# Side-chain edits in a minibinder against a DinB family protein

The binder covered a surface made up largely of loops, bordered by helices and a short stretch of strand, on a DinB family protein from the Terrabacteria group. Arginines there lay alongside glycines, prolines and histidines, offering both polar groups and places for nonpolar packing. All structures and changes in binding came from a computational model that assessed predicted interfaces, and none was measured.

Target sequence: MVSGNDEVDAMRRRVVVARARLRALLPAAADREPPVDPQTGERWDRFNILGHMSEFPTFWSAELAAAIESGAEFGRRPGSTNRHDAVAGGAAAGEGALKRQVARGIENVLALLVKLQPADLDRTINMRGRGEVTVRWALENLLVGHLEEHCNQLYALTTKG

Starting binder sequence: MRRLIRNLAGFLLSEAFREFMRKHYPEQFREYLRIRRKVARGDFSNFTPEERRMIRFFLSLQI

In silico complex, binder last:
């Protein structure tokens, strides 16, 4: 056995790297004009991104933990405003609170990854609005890669020369 | 696309999601209603590029 947890360990290292990237990006000025998402038409500034990052890691780590434990359907419910409110409310929350909430969310993701068994990755769970997915797919698309994408998005707004 | 829309249909047809879209995404609401009616009819076969963009947007709202 190369390591009973080599894939989970790789995910954990990616989250640690994303945490370090984020810590380096948070003090930087974000003066570049936000790009328009060609699929959605949305234009997220620094506060929108941080607002989203303050909410989704805690939300998804809790949802995945519950789905892994019980097999229950997971994910956002129709009409839930929590995602929208986090994105839209980032500026009003204030940068200090956002930074603390983002850091706490990342620690929740790391705590989830510590508890995972390698065999969990191949289990199927049922995501509202998407159907059956593997735990591996959910970790990648909702947490690990999701963090990395938004770190990239923040970096793209950073003014450095 | 058909399987994605079938899985998403409960979301799109829900009254709670309709009110969410009306309140928070008024500029997209007319197009959402058009897509909602197609889904309610079971018509999954001929989405325009704009409709496919909106479906991807609805998926992004879940993440």
């Amino acid at each position: 056995m190369v390591s009973g947890n080599d894939e989970v360990d790789a995910m954990r290292r990616r989250v640690v790297v994303a945490r370090a990237r984020l810590r380096a990006l948070l003090p930087a000025a974000a003066d570049r004009e936000p790009p328009v998402d060609p699929q959605t038409g949305e234009r997220w500034d620094r506060f929108n991104i941080l607002g989203h990052m303050s909410e989704f890691p805690t939300f998804w780590s809790a949802e995945l933990a519950a789905a892994i434990e019980s097999g229950a359907e997971f994910g956002r419910r129709p009409g839930s405003t929590n995602r929208h409110d986090a994105v839209a409310g980032g500026a009003a929350a204030g940068e200090g609170a956002l930074k603390r909430q983002v850091a706490r969310g990342i620690e929740n993701v790391l705590a989830l990854l510590v508890k995972l068994q390698p065999a969990d990755l191949d289990r199927t769970i049922n995501m509202r609005g998407r159907g059956e997915v593997t735990v591996r797919w959910a970790l990648e698309n909702l947490l690990v890669g999701h963090l990395e994408e938004h770190c990239n998005q923040l970096y793209a707004l950073t003014t450095k020369g | 696309m058909r399987r994605l829309i079938r899985n998403l249909a409960g979301f799109l047809l829900s009254e709670a999601f309709r009110e969410f879209m009306r309140k928070h995404y008024p500029e997209q609401f007319r197009e959402y209603l058009r897509i909602r009616r197609k889904v309610a009819r079971g018509d999954f076969s001929n989405f325009t590029p704009e409709e496919r963009r909106m479906i991807r947007f609805f998926l992004s709202l879940q993440i």

The binder had 63 residues and four helices. Each variant was made from, and compared with, the best design so far, termed the incumbent. All edits were to the binder.

## 1. F11L

Phe11, in the binder's first helix, packed against target Arg76, Arg77 and Pro78. With F11L, predicted binding was essentially unchanged, and the starting design remained the incumbent. Leucine reached only the proline, which binder Ala16 now also touched. That added packing may have offset the lost arginine contacts.

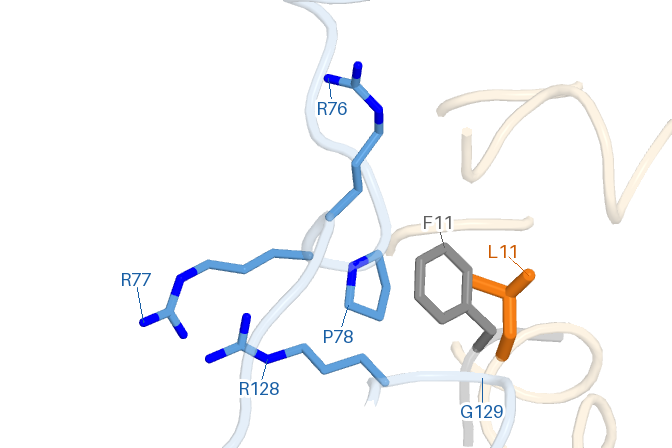
F11L near target Arg76, Arg77 and Pro78, with the old side chain gray, the new one orange and target residues blue. Only one of the repeated predictions is pictured each time, with dashes for its possible hydrogen bonds; the discussion ignores those that don't recur across predictions.

## 2. F17L

F17L replaced a ring in the second helix that only grazed target Pro78 and Gly79. Predicted binding was sharply reduced, and no reliable pose emerged. So light a contact hardly explained the loss; the ring may have supported the binder's own fold.

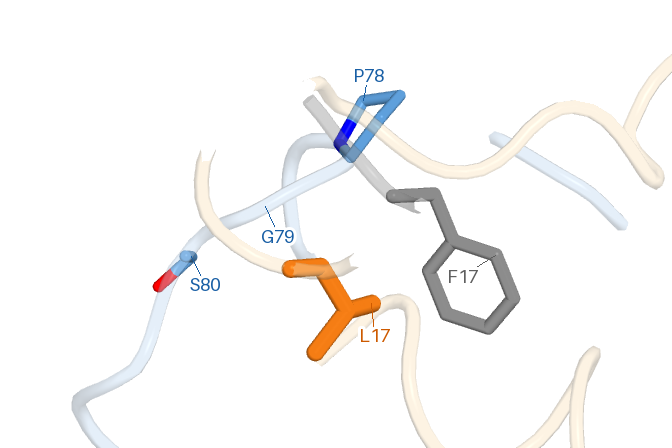
F17L near target Pro78, Gly79 and Ser80, with the variant laid onto the earlier pose.

## 3. Q62D

Gln62, in the fourth helix, made a backbone hydrogen bond to target Arg76. Q62D was predicted to weaken binding severely, leaving the binder's placement uncertain. Although a negative charge might seem suited to the nearby arginines, aspartate is short, costly to shield from water and a poor helix former, any of which could have mattered.

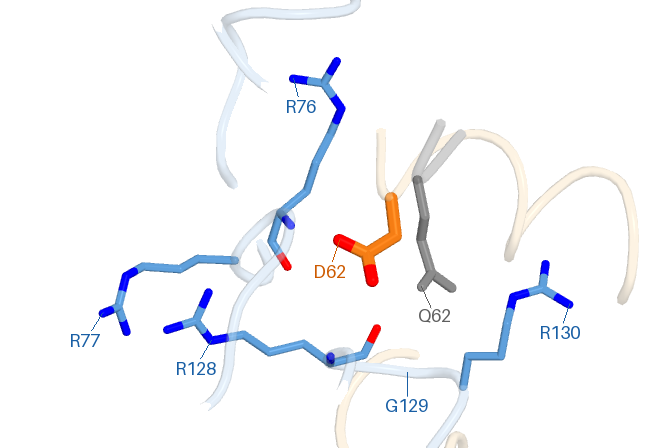
Q62D near target Arg76, Arg128 and Arg130, with the variant laid onto the earlier pose.

## 4. N7R/R53K

Asn7, in the first helix, hydrogen-bonded to the backbone of target Arg130 and packed on that residue and Gly131. Binder Arg53, in the fourth helix, rested on target Gln39. Under N7R/R53K the modelled interface deteriorated greatly, with no dependable pose. A new positive charge beside target Arg130 may have been repelled, but the two edits were not separated.

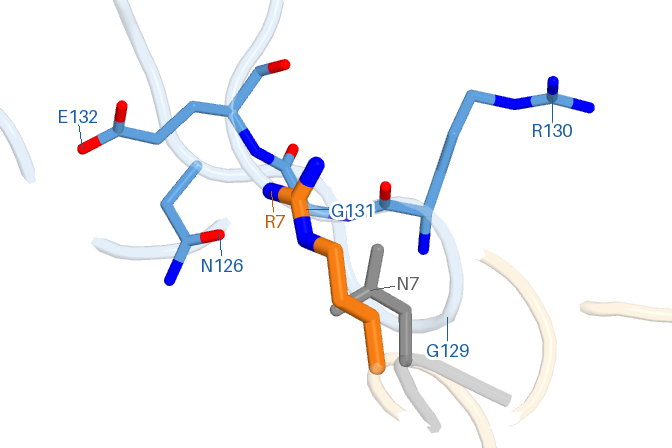
N7R near target Gly129, Arg130 and Gly131, with the variant laid onto the earlier pose.

## 5. L8N

Leu8, in the first helix, lay against target Gly129. L8N greatly reduced predicted binding, and the model could not place the binder with confidence. Glycine leaves its backbone open to close packing, and the smaller, polar asparagine was probably a poor substitute for a hydrophobic cover.

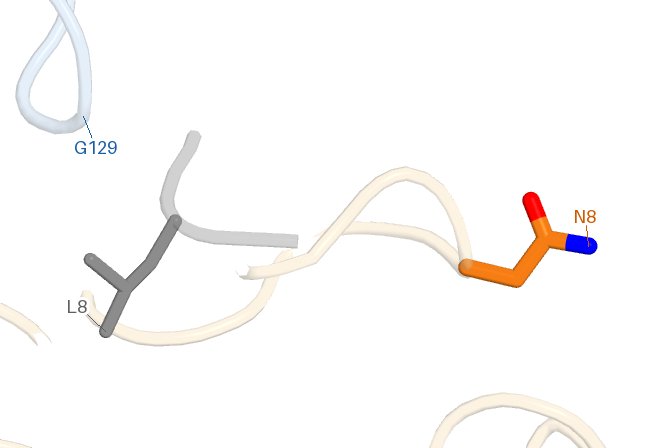
L8N near target Gly129, with the variant laid onto the earlier pose.

## 6. S14I

Ser14, in the loop after the first helix, packed on target Pro78. The modelled interface deteriorated markedly with S14I. The binder shifted, and isoleucine found no consistent partner on the target. A bulky, branched side chain may have fitted this short turn poorly.

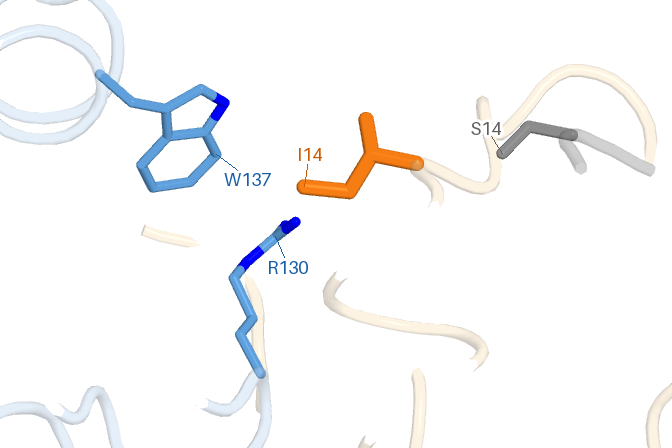
S14I with target Arg130 and Trp137, showing the old binder laid onto the new pose.

## 7. N7L

N7L removed the amide from a residue that bonded to the backbone of target Arg130 and touched Gly131. Predicted binding was about the same, so the incumbent was retained. Leucine kept only the packing on Arg130, while new hydrogen bonds joined binder Tyr25 to target His84 and binder Arg53 to the backbone of target Thr40. The original bond thus appeared dispensable, at least when others formed.

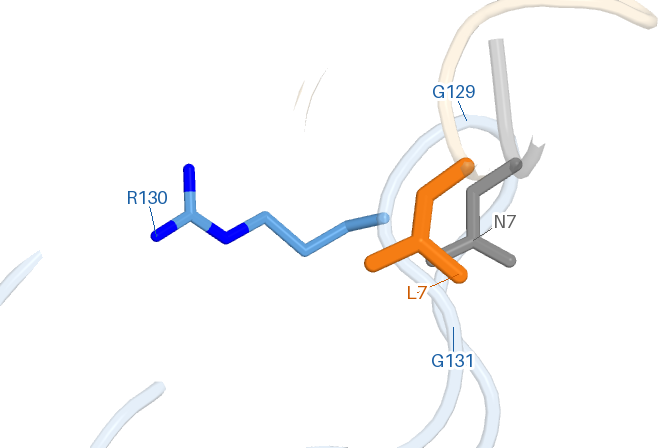
N7L near target Gly129, Arg130 and Gly131.

## 8. Q62M

Q62M put a nonpolar side chain of similar length in place of Gln62, whose contact was a backbone hydrogen bond to target Arg76. Predicted binding improved, and this variant became the incumbent. Met62 gave up that bond and packed on target Gly129. Binder Ala16 also gained contact with target Pro78, and binder Tyr25 hydrogen-bonded to target His84. The slim, flexible methionine probably fitted against the glycine loop and helped the wider interface settle.

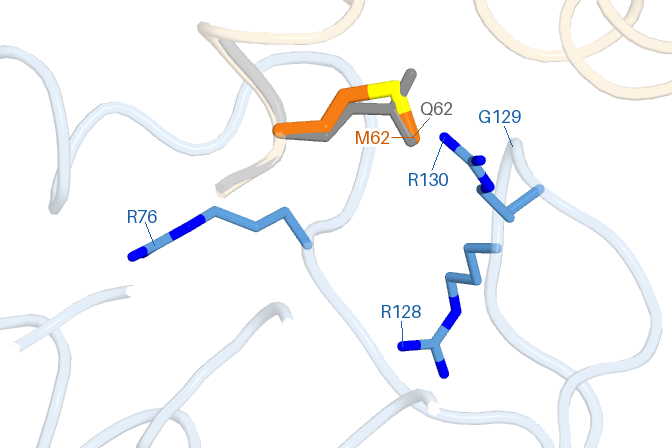
Q62M near target Arg76, Arg128, Gly129 and Arg130.

## 9. N7D/Y25S

N7D/Y25S altered two hydrogen-bonding residues: Asn7, bound to the backbone of target Arg130, and the loop residue Tyr25, which both bonded to and packed on target His84. The pair was predicted to weaken binding drastically and gave no trustworthy pose. Aspartate lacks asparagine's side-chain donor, and serine lacks tyrosine's reach and ring. Either could have been responsible.

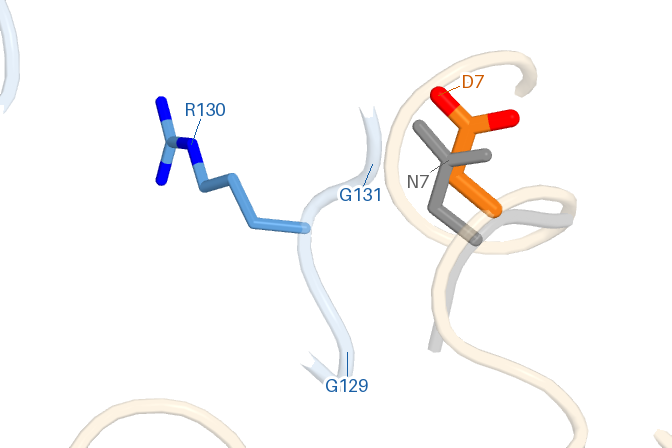
N7D near target Gly129, Arg130 and Gly131, with the variant laid onto the earlier pose.

## 10. L4D/M62F

Leu4, in the first helix, brushed target Arg130, and Met62 packed on target Gly129. L4D/M62F reduced predicted binding. Asp4 formed a salt bridge with Arg130, but Phe62 only skimmed target Trp60 and Arg76 through Pro78. Binder Phe11 gained packing on target Arg76, Arg128 and Gly129, while binder Ser14 left target Pro78. The salt bridge may not have repaid this rearrangement, though neither edit was tested alone.

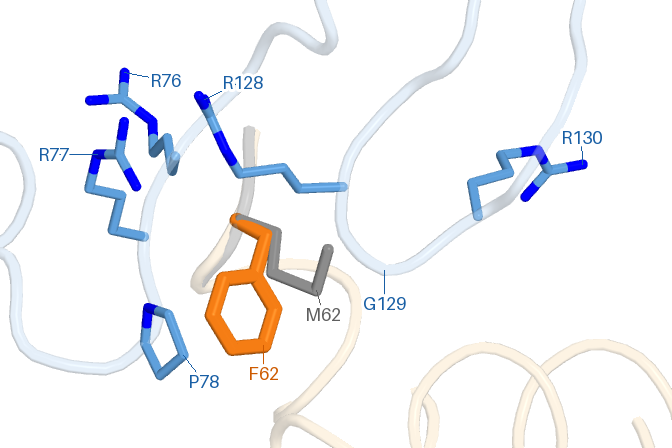
M62F near target Arg76, Arg77, Pro78 and Gly129.

## 11. L4Y/A16H

L4Y/A16H enlarged Leu4, which lightly touched target Arg130, and Ala16, which sat on target Pro78 from the second helix. The modelled interface deteriorated severely. The binder adopted a different pose, with Tyr4 hydrogen-bonded to target Asp37 and His16 against target Gly129, Arg130 and Gly131. Histidine may have been too large for the space beside the proline, although the tyrosine could also have driven the move.

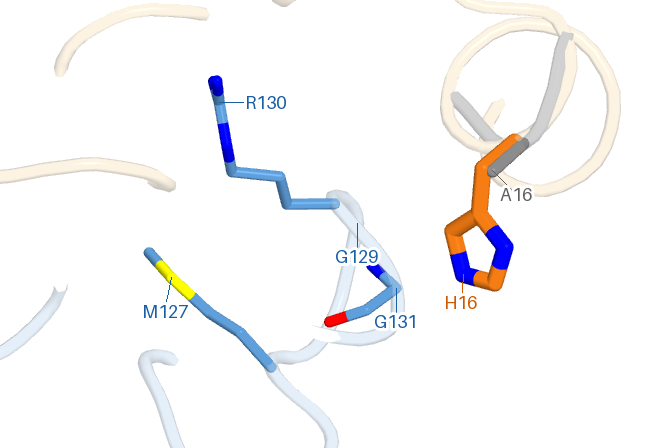
A16H near target Gly129, Arg130 and Gly131, with the old binder laid onto the new pose.

## 12. N7M/F17V

In the incumbent, Asn7 bonded to and packed on target Arg130, and Phe17 packed on target Pro78. With N7M/F17V, predicted binding was greatly reduced and no convincing pose was found. Since position 7 had tolerated leucine and position 17 had not, loss of the ring was the likelier cause, though it was not isolated here.

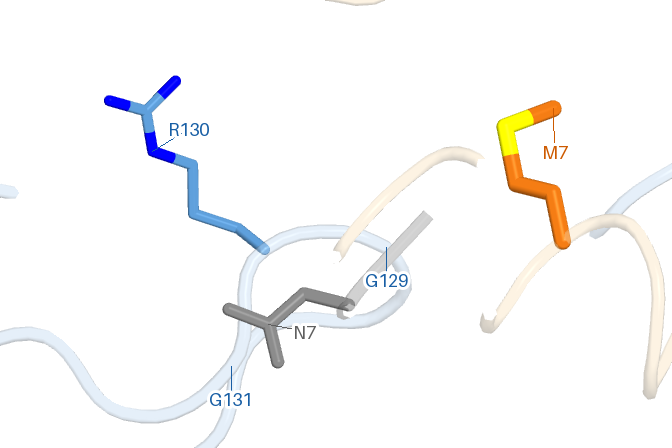
N7M near target Gly129, Arg130 and Gly131, with the variant laid onto the earlier pose.

## 13. M62W

M62W placed a large, rigid ring system where methionine had packed on target Gly129. It was predicted to weaken binding substantially. Trp62 packed on target Arg76 and made a backbone hydrogen bond to it, while binder Ser14 and Ala16 both lost target Pro78. As in the variant containing Phe62, bulk here seemed to disturb packing on the proline.

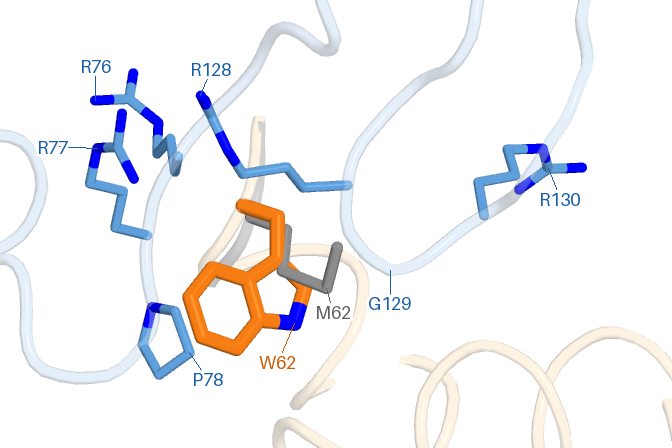
M62W near target Arg76, Pro78 and Gly129.

## 14. L61W

Leu61, in the fourth helix, made only marginal contact with target Arg76 and Arg83. L61W caused a large deterioration of the modelled interface. Trp61 nevertheless packed on Arg76 and formed a backbone hydrogen bond to Arg83, so the contacts did not account for the outcome.

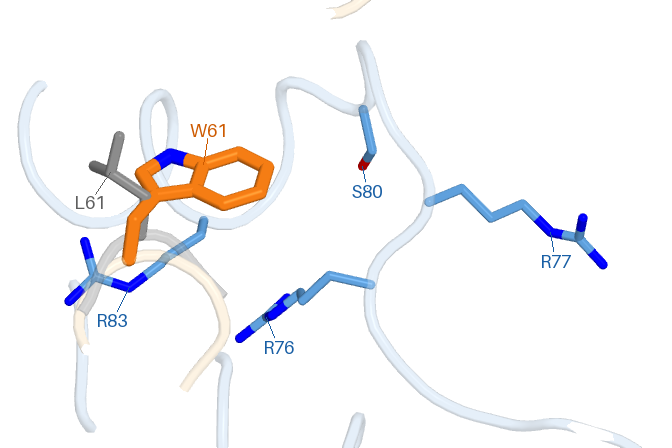
L61W near target Arg76, Ser80 and Arg83.

## 15. F57Y

F57Y added a hydroxyl to a fourth-helix ring that packed on target Thr40 and Glu42. Predicted binding was reduced sharply, and the pose became unreliable. The hydroxyl may have been hard to accommodate in this particular design, but no contacts were available to show why.

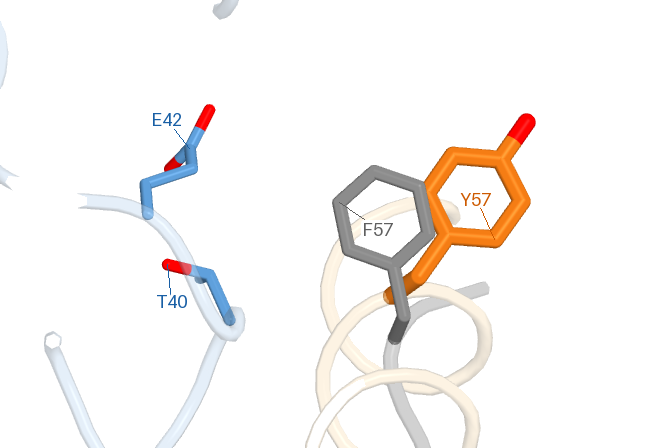
F57Y near target Thr40 and Glu42, with the variant laid onto the earlier pose.

## 16. L8F/S60T

Leu8 packed on target Gly129, and Ser60, in the fourth helix, made a backbone hydrogen bond to target Arg83. The modelled interface improved with L8F/S60T, which joined Q62M in the new incumbent. Phe8 and Thr60 preserved both contacts, and binder Phe11 gained packing on target Arg76, Arg128 and Gly129. Binder Met62 lost Gly129, and binder Ile63 lost target His146. The two rings may have covered the glycine loop more fully, but the gain could not be assigned to either edit.

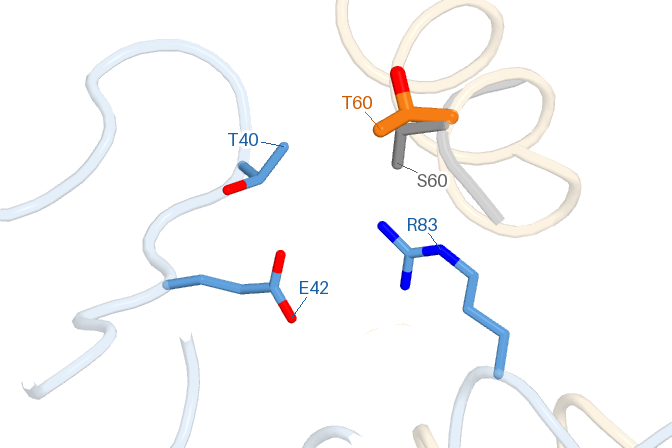
S60T near target Thr40, Glu42 and Arg83.

## 17. F57Y/T60R

F57Y/T60R changed Phe57, lying on target Thr40 and Glu42, and Thr60, bonded through the backbone to target Arg83. Predicted binding was effectively unchanged, and the incumbent stayed. Both positions kept their contacts. Tyr57 added a hydrogen bond to Glu42, and Arg60 formed salt bridges with target Asp37 and Glu149. Tyrosine was therefore tolerated here, perhaps owing to the arginine or the inherited Phe8. The cost of drawing polar groups out of water may have cancelled the new bonds.

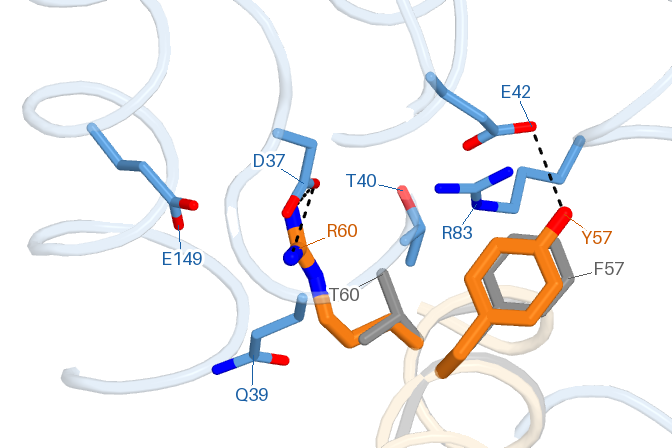
F57Y/T60R near target Asp37, Thr40, Glu42, Arg83 and Glu149.

## 18. Q28H

Gln28, in the third helix, had no persistent contact with the target. Q28H left predicted binding much as it was and was not carried forward. Histidine just reached target Thr40, consistent with a peripheral position that contributed little.

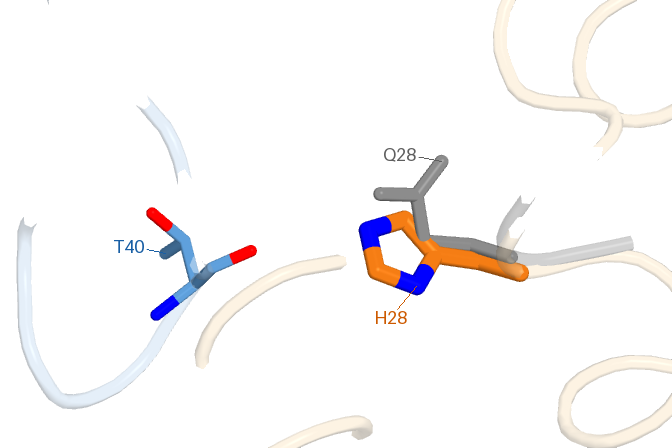
Q28H near target Thr40.

## 19. L4M/H24Y

Leu4 grazed target Arg130, while His24, in the second helix, packed on and hydrogen-bonded to target His84. L4M/H24Y was predicted to weaken binding greatly, and no credible pose remained. The longer tyrosine may have disrupted the histidine pairing, although an effect of Met4 could not be excluded.

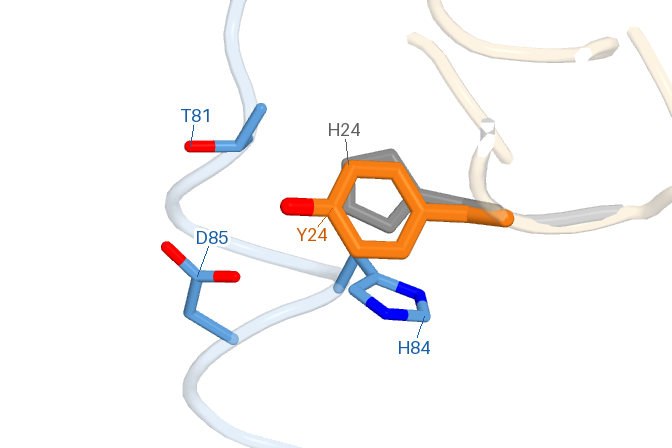
H24Y near target Thr81, His84 and Asp85, with the variant laid onto the earlier pose.

## The resulting design

The best design was variant 16, carrying L8F/S60T/Q62M. Its predicted binding was much improved over the start, and its interface was modelled with confidence.

Final binder sequence: MRRLIRNFAGFLLSEAFREFMRKHYPEQFREYLRIRRKVARGDFSNFTPEERRMIRFFLTLMI

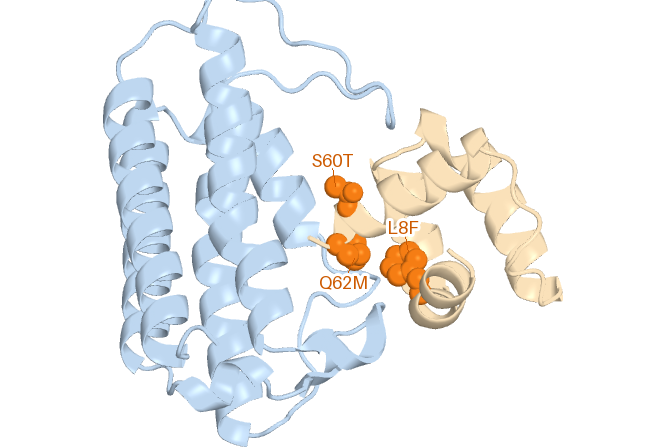
The final complex, with the target pale blue, the binder pale orange and side chains that differ from the start as orange spheres.

## What the predictions favored

The predictions favored hydrophobic cover for the target's loops around Pro78 and Gly129. Binder Phe8 lay on the glycine and Phe11 spanned both loops, although leucine was tolerated at 11. Target Pro78 was best met by small residues at binder positions 14 and 16 and phenylalanine at 17. At 62, flexible methionine was preferred, even though its direct contact did not persist. At 7, either asparagine or leucine served against target Arg130.

Around target His84, the favored binder kept rings at Phe20, His24 and Tyr25. Its fourth helix placed Arg53 on target Gln39 and Phe57 on target Thr40 and Glu42, with tyrosine at 57 acceptable only in one context. Binder Thr60 and Ile63 supplied backbone hydrogen bonds, the former to target Arg83 and the latter to target Trp60 and Arg76. Positions 20 and 63 were never varied, so their roles rested on contacts alone.

The predictions argued against asparagine at binder position 8, isoleucine at 14, smaller side chains at 17, aspartate at 62, and tryptophan at 61 or 62. No variant that added a salt bridge improved predicted binding. Overall, this target favored close, mostly nonpolar packing with side chains sized to the available space.